The target is a DUF4232 domain-containing protein from Streptomyces.

Target sequence: MNARPGVSQGAAGSVYQVIDFTNISQTTCTLYGYPGVSLVGGSPLHQIGPAATRNTTAPRALVTLAPGATGNALLRITDAGNYPTTQCHPTAAQYLQVYPPGQTTPIYVAYNSKACAGTVGLLSVTAVRPGSGAM

Starting minibinder: SEKEKKEFLKLMEEAFKKGFRKSLAGDDAMDFFVIFSMLKNSGPKAEIDPKVFRKAKRKFKKQYKEFLKKLAAQ

Structure prediction before any mutation:
């Protein structure tokens, strides 16, 4: 399984980033539920701030991926600058750490940003849906 | 209904061409973009909870009306 950034769009105070999941194996796989998504940075890499919360607007669906097929999830990334520095504790992040639904091996997607250390959550993610994401 | 989904998709496309996307914020914006992507990807057959669809459509239309008032006032 591979994960890549798809289309993205800016909105007030947030970026909306599609994450495309592609079955790069030679066998059919399935995805069901929500990917785990976190901002990570530093040396060694560590999670900065809370993992993504779940947006339930799109229902969970079983996504069956033949070799080469793609599913997607939509990720909202809130700008760290929306918060006072005393709440956010802005900290450089270099990757999105992405766990496909039900999987324990993360995929790292290059993504340079400012994350919030502590309890301020910047991320919300949908369940995986069939196909490449559209915006 | 499939007709309502087609109409809402068309409305959303029109609004985004006018720059409405950049004025959207918060959980409402997340919901609008999620529904937009579902309609773009699956068309009128997209499976959307009717309550979620009606609420999002109502909120979108209200906010777009306010956006158009501001645009007209420039």
């Amino acid at each position: 399984m591979n994960a890549r950034p798809g289309v993205s769009q800016g909105a007030a105070g947030s970026v909306y980033q599609v994450i495309d999941f592609t079955n790069i194996s030679q066998t059919t796989c399935t995805l069901y539920g929500y990917p785990g998504v976190s901002l990570v940075g530093g040396s060694p890499l560590h999670q900065i701030g809370p993992a993504a919360t779940r947006n339930t607007t799109a229902p969970r669906a079983l996504v069956t991926l033949a070799p080469g097929a793609t599913g997607n999830a939509l990720l909202r990334i809130t700008d760290a600058g929306n918060y006072p520095t005393t709440q956010c504790h802005p900290t450089a992040a270099q990757y999105l750490q992405v766990y496909p639904p039900g999987q324990t091996t993360p995929i790292y997607v290059a993504y340079n940003s400012k994350a919030c250390a502590g309890t301020v959550g910047l991320l919300s993610v949908t369940a995986v849906r069939p196909g490449s994401g559209a915006m | 209904s499939e007709k309502e989904k087609k109409e809402f998709l068309k409305l959303m496309e029109e609004a985004f061409k006018k720059g409405f996307r950049k004025s959207l914020a918060g959980d409402d914006a997340m919901d609008f973009f999620v529904i937009f992507s579902m309609l773009k990807n699956s068309g009128p057959k997209a499976e959307i909870d009717p309550k979620v669809f009606r609420k999002a459509k109502r909120k979108f239309k209200k906010q777009y009306k306010e956006f158009l008032k501001k645009l007209a006032a420039q």

All structures and effects on binding described here were computed, and none has been tested experimentally.

## Mutant 1: E47D

E47D was predicted to be neutral and was not kept. This binder loop residue only grazed target P59 at either length, so shortening it had little to disturb, although binder N41 lost its hydrogen bond to the target P130 backbone.

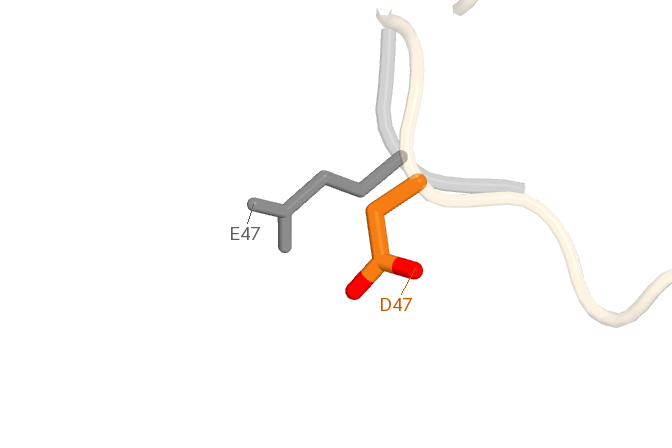
Binder swap E47D, with the old side chain gray and the new one orange; target residues, blue in these close-ups, are too distant to appear here. The close-ups each come from a single predicted structure, whose polar contacts are dashed; the text goes by what most predictions agree on, which may be fewer bonds.

## Mutant 2: A29V, M30H

With A29V and M30H, the modelled interface deteriorated sharply, and no reliable bound structure emerged. In the binder's second helix, A29 had only brushed target Y16, whereas M30 had packed against target Y16, N55 and R76. A rigid, polar histidine may fit there poorly, though this pair alone could not separate the swaps.

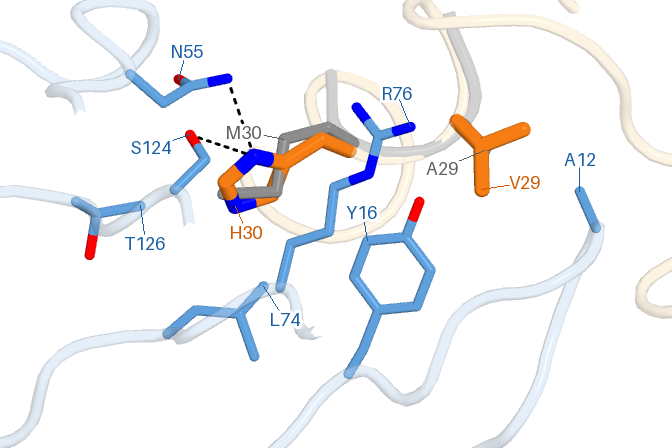
M30H and A29V near target Y16, N55, L74 and R76.

## Mutant 3: R21L, V34E

The R21L/V34E mutant scored far below the baseline and could not be placed with confidence. Binder loop residue R21 had rested on target Q9, and V34 on target T57, A58 and T126. Pressing a carboxylate against those small, uncharged residues could be costly, but R21L may also have contributed.

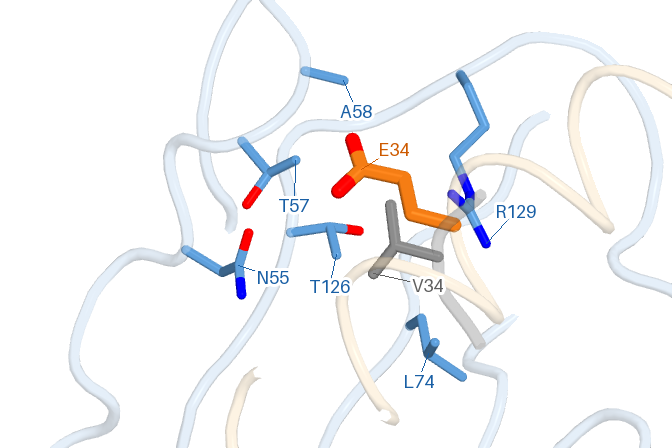
V34E near target T57, A58 and T126.

## Mutant 4: M30R, D31F, F33E, S37A

Together, M30R, D31F, F33E and S37A were predicted to be strongly deleterious, leaving no dependable pose. Charges replaced two hydrophobic binder residues: M30, beside the positive target R76, and F33, against target A11, Y16 and M135. The other swaps removed the groups that hydrogen-bonded from binder D31 to target N55 and T57, and from binder S37 to target R129. No single cause could be picked out.

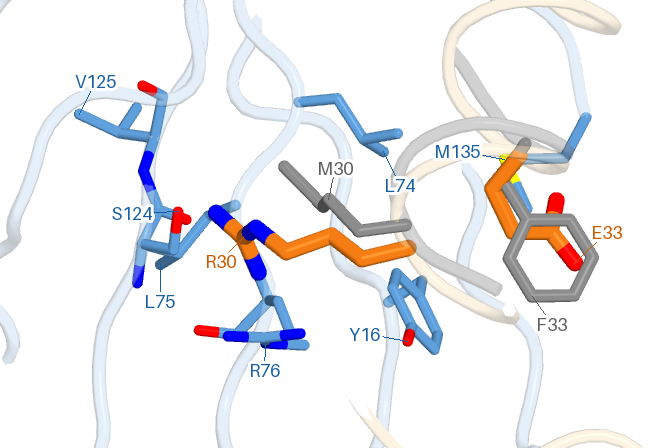
M30R and F33E, overlaid on the earlier pose, near target Y16, R76 and M135.

## Mutant 5: D31L, K61L

D31L with K61L scored level with the baseline, which stayed in place. Leucine gave up binder D31's hydrogen bonds to target N55 and T57, while position 61, in the third helix, had no steady contact either way. Those bonds seemed dispensable, perhaps offset by new ones from binder R21 and S37 to the backbone of target M135 and A134.

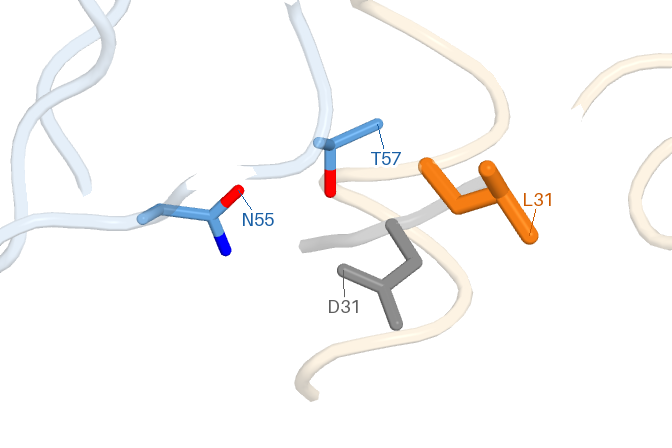
D31L beside target N55 and T57.

## Mutant 6: A29V

A29V alone left the modelled interface about as good as before and was not adopted. Valine packed on target Y16, but backbone hydrogen bonds from binder L24 to target A12 and binder G26 to target R76 disappeared. Since valine was tolerated, M30H became the likely culprit in mutant 2.

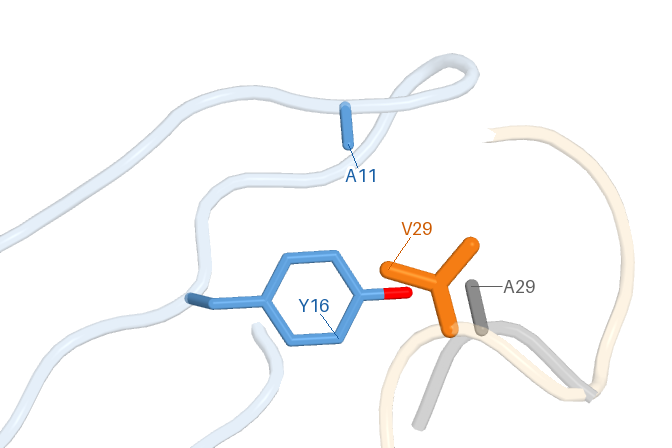
A29V beside target A11 and Y16.

## Mutant 7: K22E, L24W, S37M, M38N

The combination of K22E, L24W, S37M and M38N scored far below the baseline, with no credible complex. Binder K22 and L24 had bonded to target A12 backbone to backbone, which new side chains could disturb indirectly by reshaping the loop. The binder also gave up the S37 hydroxyl that bonded to target R129 and the methionine that covered target A58. Any of these could have mattered.

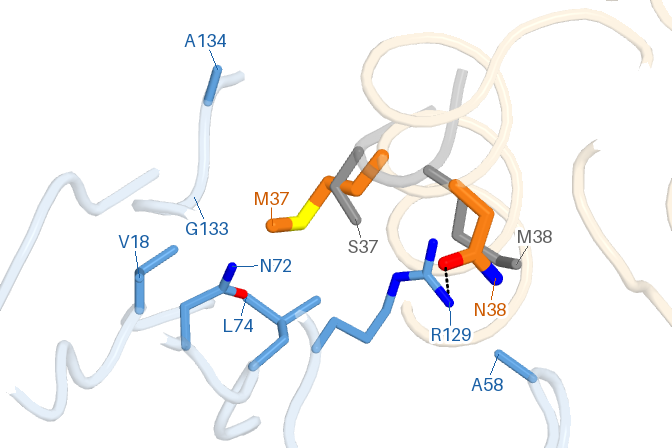
S37M and M38N near target A58, N72 and R129.

## Mutant 8: F16Y, D27E

F16Y plus D27E improved the modelled interface and became the baseline. Binder position 16, in the first helix, made no steady target contact before or after. Binder E27 kept the salt bridge to target R76 and added hydrogen bonds to target N55 and S124. Glutamate's extra reach was the plausible explanation, though neither swap was tested alone.

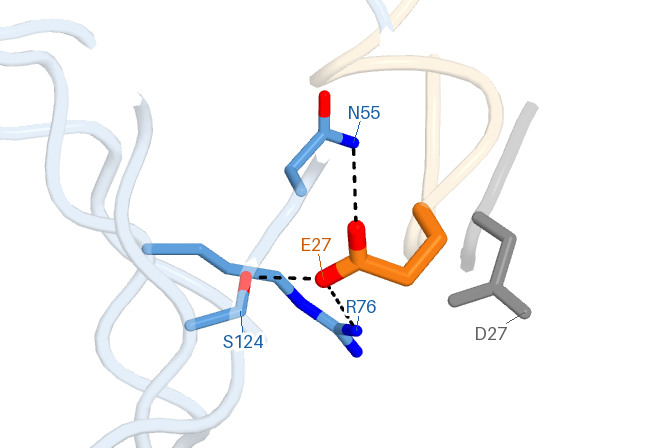
D27E with target N55, R76 and S124.

## Mutant 9: S37W

S37W was predicted to be highly deleterious, and the binder no longer docked convincingly. Binder S37 had by then been only lightly touching target R129 and A134, so little was there to lose. More likely, the bulky indole found no room in this baseline's arrangement.

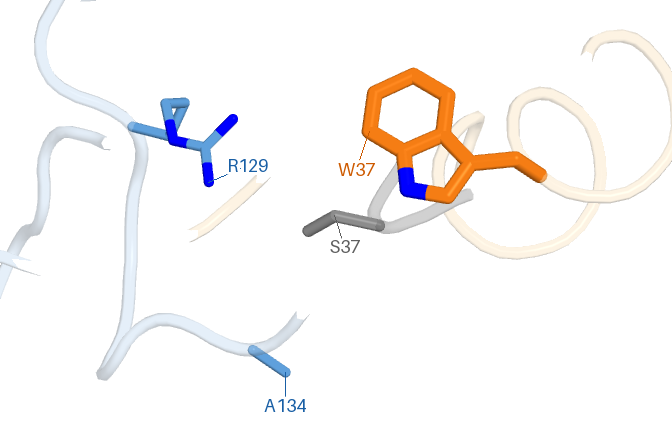
S37W, overlaid on the earlier pose, near target R129 and A134.

## Mutant 10: E27Q, M30A, F33T, E47D

The modelled interface deteriorated badly under E27Q, M30A, F33T and E47D, and no trustworthy pose remained. Glutamine removed the charge that paired with target R76, while alanine and threonine shrank two binder residues that had both packed on target Y16 and L74. These losses seemed likelier causes than E47D, which had been neutral alone.

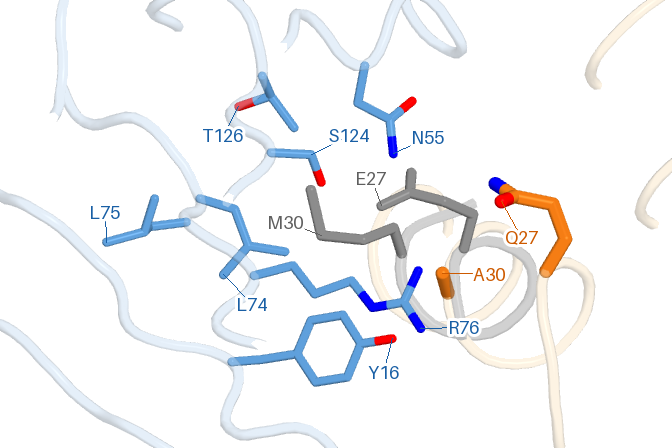
M30A and E27Q near target Y16, N55, L74 and R76.

## Mutant 11: M30L

M30L scored above the baseline and was carried forward. Leucine kept the packing on target Y16, N55 and L74 but traded target R76 and V125 for S124 and T126. Binder V34 also shifted from target A58 to T126, and binder F33 reached target Q9. A branched, less flexible hydrophobe apparently seated the helix better.

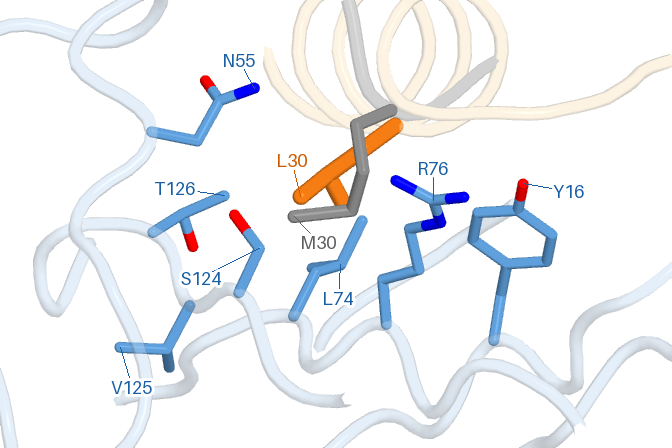
M30L among target Y16, N55, L74, S124 and T126.

## Mutant 12: E2K, E47D

E2K with E47D was predicted to be beneficial, and both swaps joined the baseline. The contacts did not explain why: binder position 2 had no steady target partner, and binder D47 merely skimmed target P59 and R129. E47D had been neutral earlier, but on a different background, so E2K could not take sole credit.

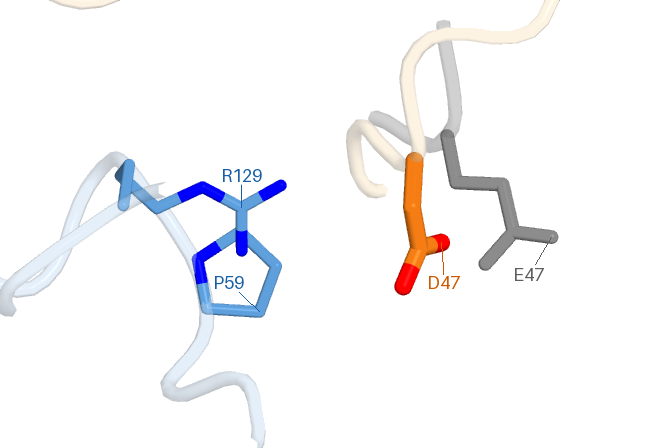
E47D near target P59 and R129.

## Mutant 13: S37W

Tried on the updated baseline, S37W scored far below it, again without a reliable pose. Binder S37 had been nestled against target A134 and hydrogen-bonded to its backbone. Tryptophan probably could not occupy so snug a site with the surrounding binder residues unchanged.

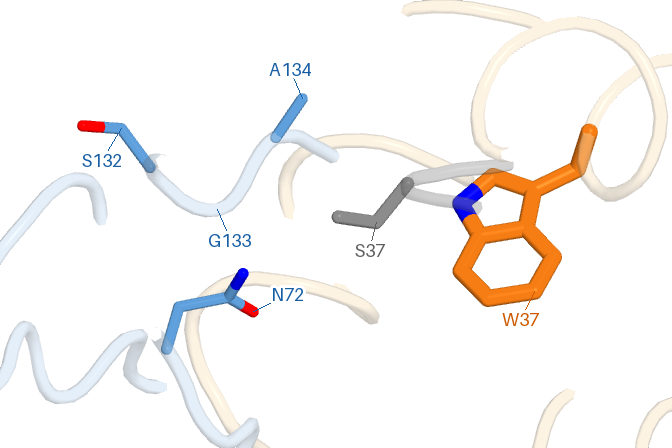
S37W near target N72, S132, G133 and A134.

## Mutant 14: A25S, E27A, L30E, N41P

A25S, E27A, L30E and N41P were jointly predicted to be very deleterious, yielding no convincing complex. Binder A25 had been marginal, but E27A removed the salt bridge to target R76, and L30E put a charge against target Y16 and L74. Proline could distort the second helix and could not replace binder N41's hydrogen bonds to the backbone of target P130 and S132. The individual costs remained unknown.

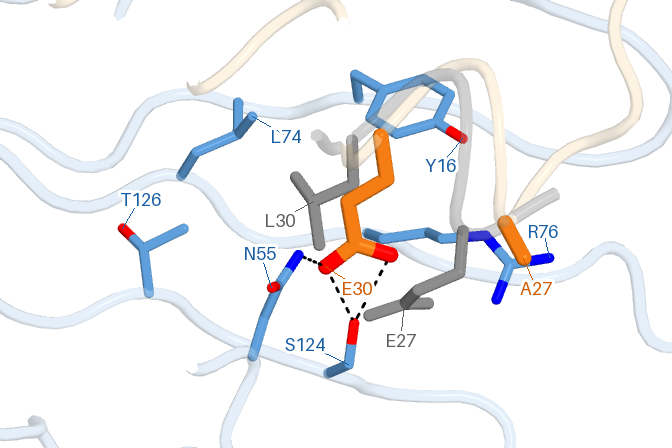
L30E and E27A near target Y16, L74, R76 and S124.

## Mutant 15: L30M

The reversion L30M scored below the baseline, so leucine stayed. Methionine leaned toward target L75, R76 and V125 and away from S124 and T126, and binder V34 also lost target T126. This mirrored mutant 11, supporting the idea that shape mattered here as well as hydrophobicity.

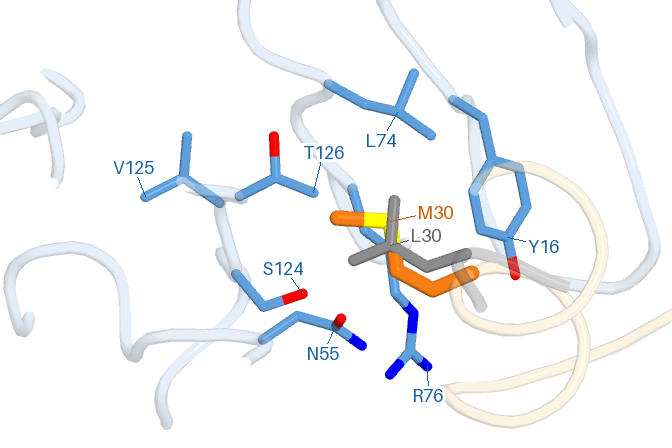
L30M among target Y16, L74, R76, V125 and T126.

## Mutant 16: M38Y

M38Y made the modelled interface deteriorate severely, leaving the binder's position uncertain. Binder M38 had lain against target A58 and P59. A flexible methionine can adapt to such a surface, whereas the broad, rigid tyrosine ring presumably could not.

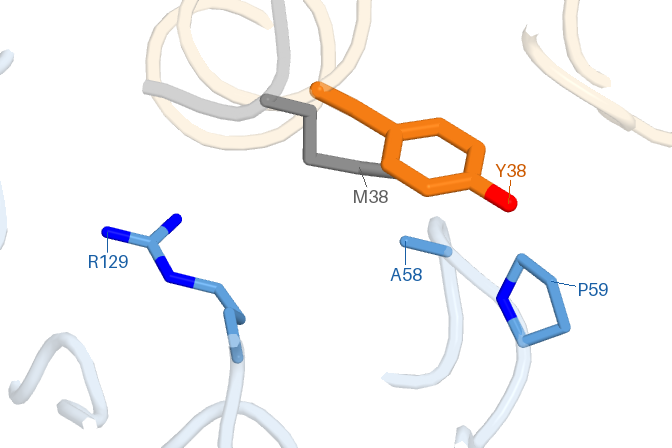
M38Y near target A58, P59 and R129.

## Mutant 17: F36L

F36L scored far below the baseline, although a bound pose persisted. Binder F36 had packed on target A134 and M135, while leucine hardly reached M135, and neighbouring binder S37 lost its hydrogen bond to the target A134 backbone. An aromatic ring seemed necessary to hold this end of the target chain.

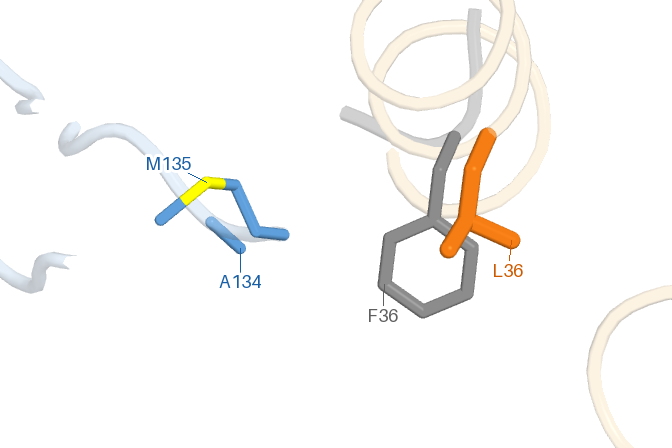
F36L beside target A134 and M135.

## Mutant 18: R21F, D31K, F36Y, S37W

With R21F, D31K, F36Y and S37W, the modelled interface improved, giving a new baseline. Binder W37 hydrogen-bonded to target N72 and packed on target N72, A73, L74, T126 and R129, while binder Y36 kept a ring on target M135.

Binder F21 gave up arginine's contacts with target Q9 and M135, and binder Y16 and K22 now engaged Q9. Binder K31 dropped aspartate's hydrogen bonds to target N55 and T57, and binder E27 lost its bond to target S124. Since S37W alone had twice been deleterious, its companions probably let the helix resettle and admit the indole, though which of them did so was unresolved.

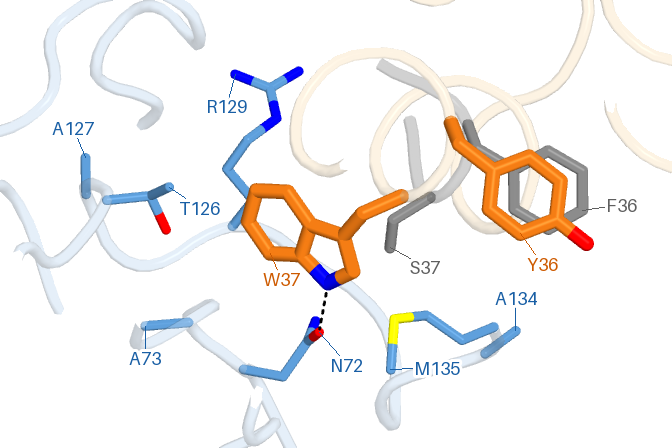
S37W and F36Y near target N72, A73, T126, R129 and M135.

## Mutant 19: F21V, A29Y, L30T, M38R

The mutant carrying F21V, A29Y, L30T and M38R scored far below the baseline and had no dependable pose. Binder F21 and A29 had made only glancing contacts, though tyrosine at 29 might crowd target Y16. Threonine replaced the leucine packed on target N55 and R76 with a smaller, poorer helix former, and arginine brought charge against target A58. The blame could not be divided.

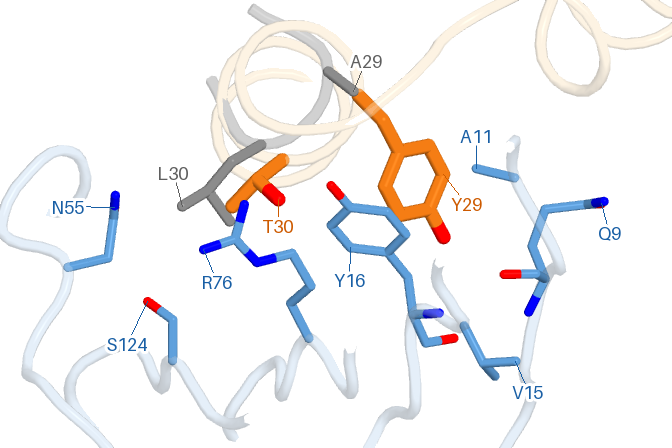
L30T and A29Y, overlaid on the earlier pose, near target Y16, N55 and R76.

## What the target wants

Mutant 18 was the best design overall, scoring far above the start with a confidently predicted interface. It carried E2K, F16Y, R21F, D27E, M30L, D31K, F36Y, S37W and E47D.

Final sequence: SKKEKKEFLKLMEEAYKKGFFKSLAGEDALKFFVIYWMLKNSGPKADIDPKVFRKAKRKFKKQYKEFLKKLAAQ

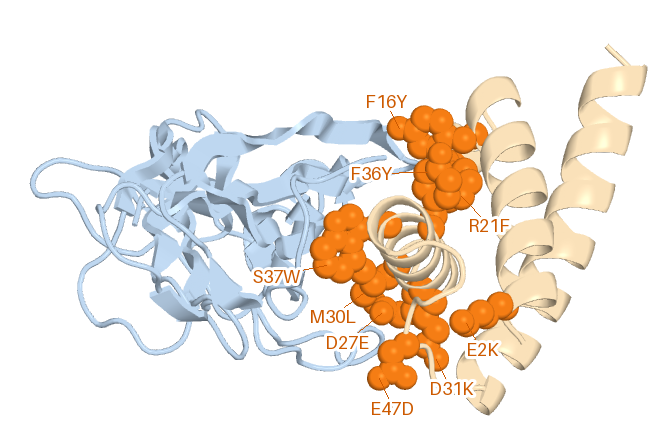
The final complex, with the target pale blue, the binder pale orange and side chains that differ from the start as orange spheres.

The predictions favored a largely hydrophobic face on the binder's second helix: leucine at 30 by target Y16, N55 and R76, an aromatic at 36 on target M135, and flexible methionine at 38 on target A58. Binder F33 and V34 completed that face, although they were only ever replaced alongside other swaps. Tryptophan at 37 was favored by target N72 and L74 only with its accompanying swaps.

Around this core, the best models kept glutamate at 27 paired with target R76, binder N41 bonded to the target's C-terminal backbone, and the backbone of binder K22 and L24 against target A12. Binder Y16 added a hydrogen bond to target Q9, while position 31 tolerated varied side chains.

The predictions argued against leucine at 36, tyrosine at 38 and tryptophan at 37 on its own. Less directly, they also disfavored small, polar or charged residues at 30, 33 and 34, and loss of the negative charge at 27.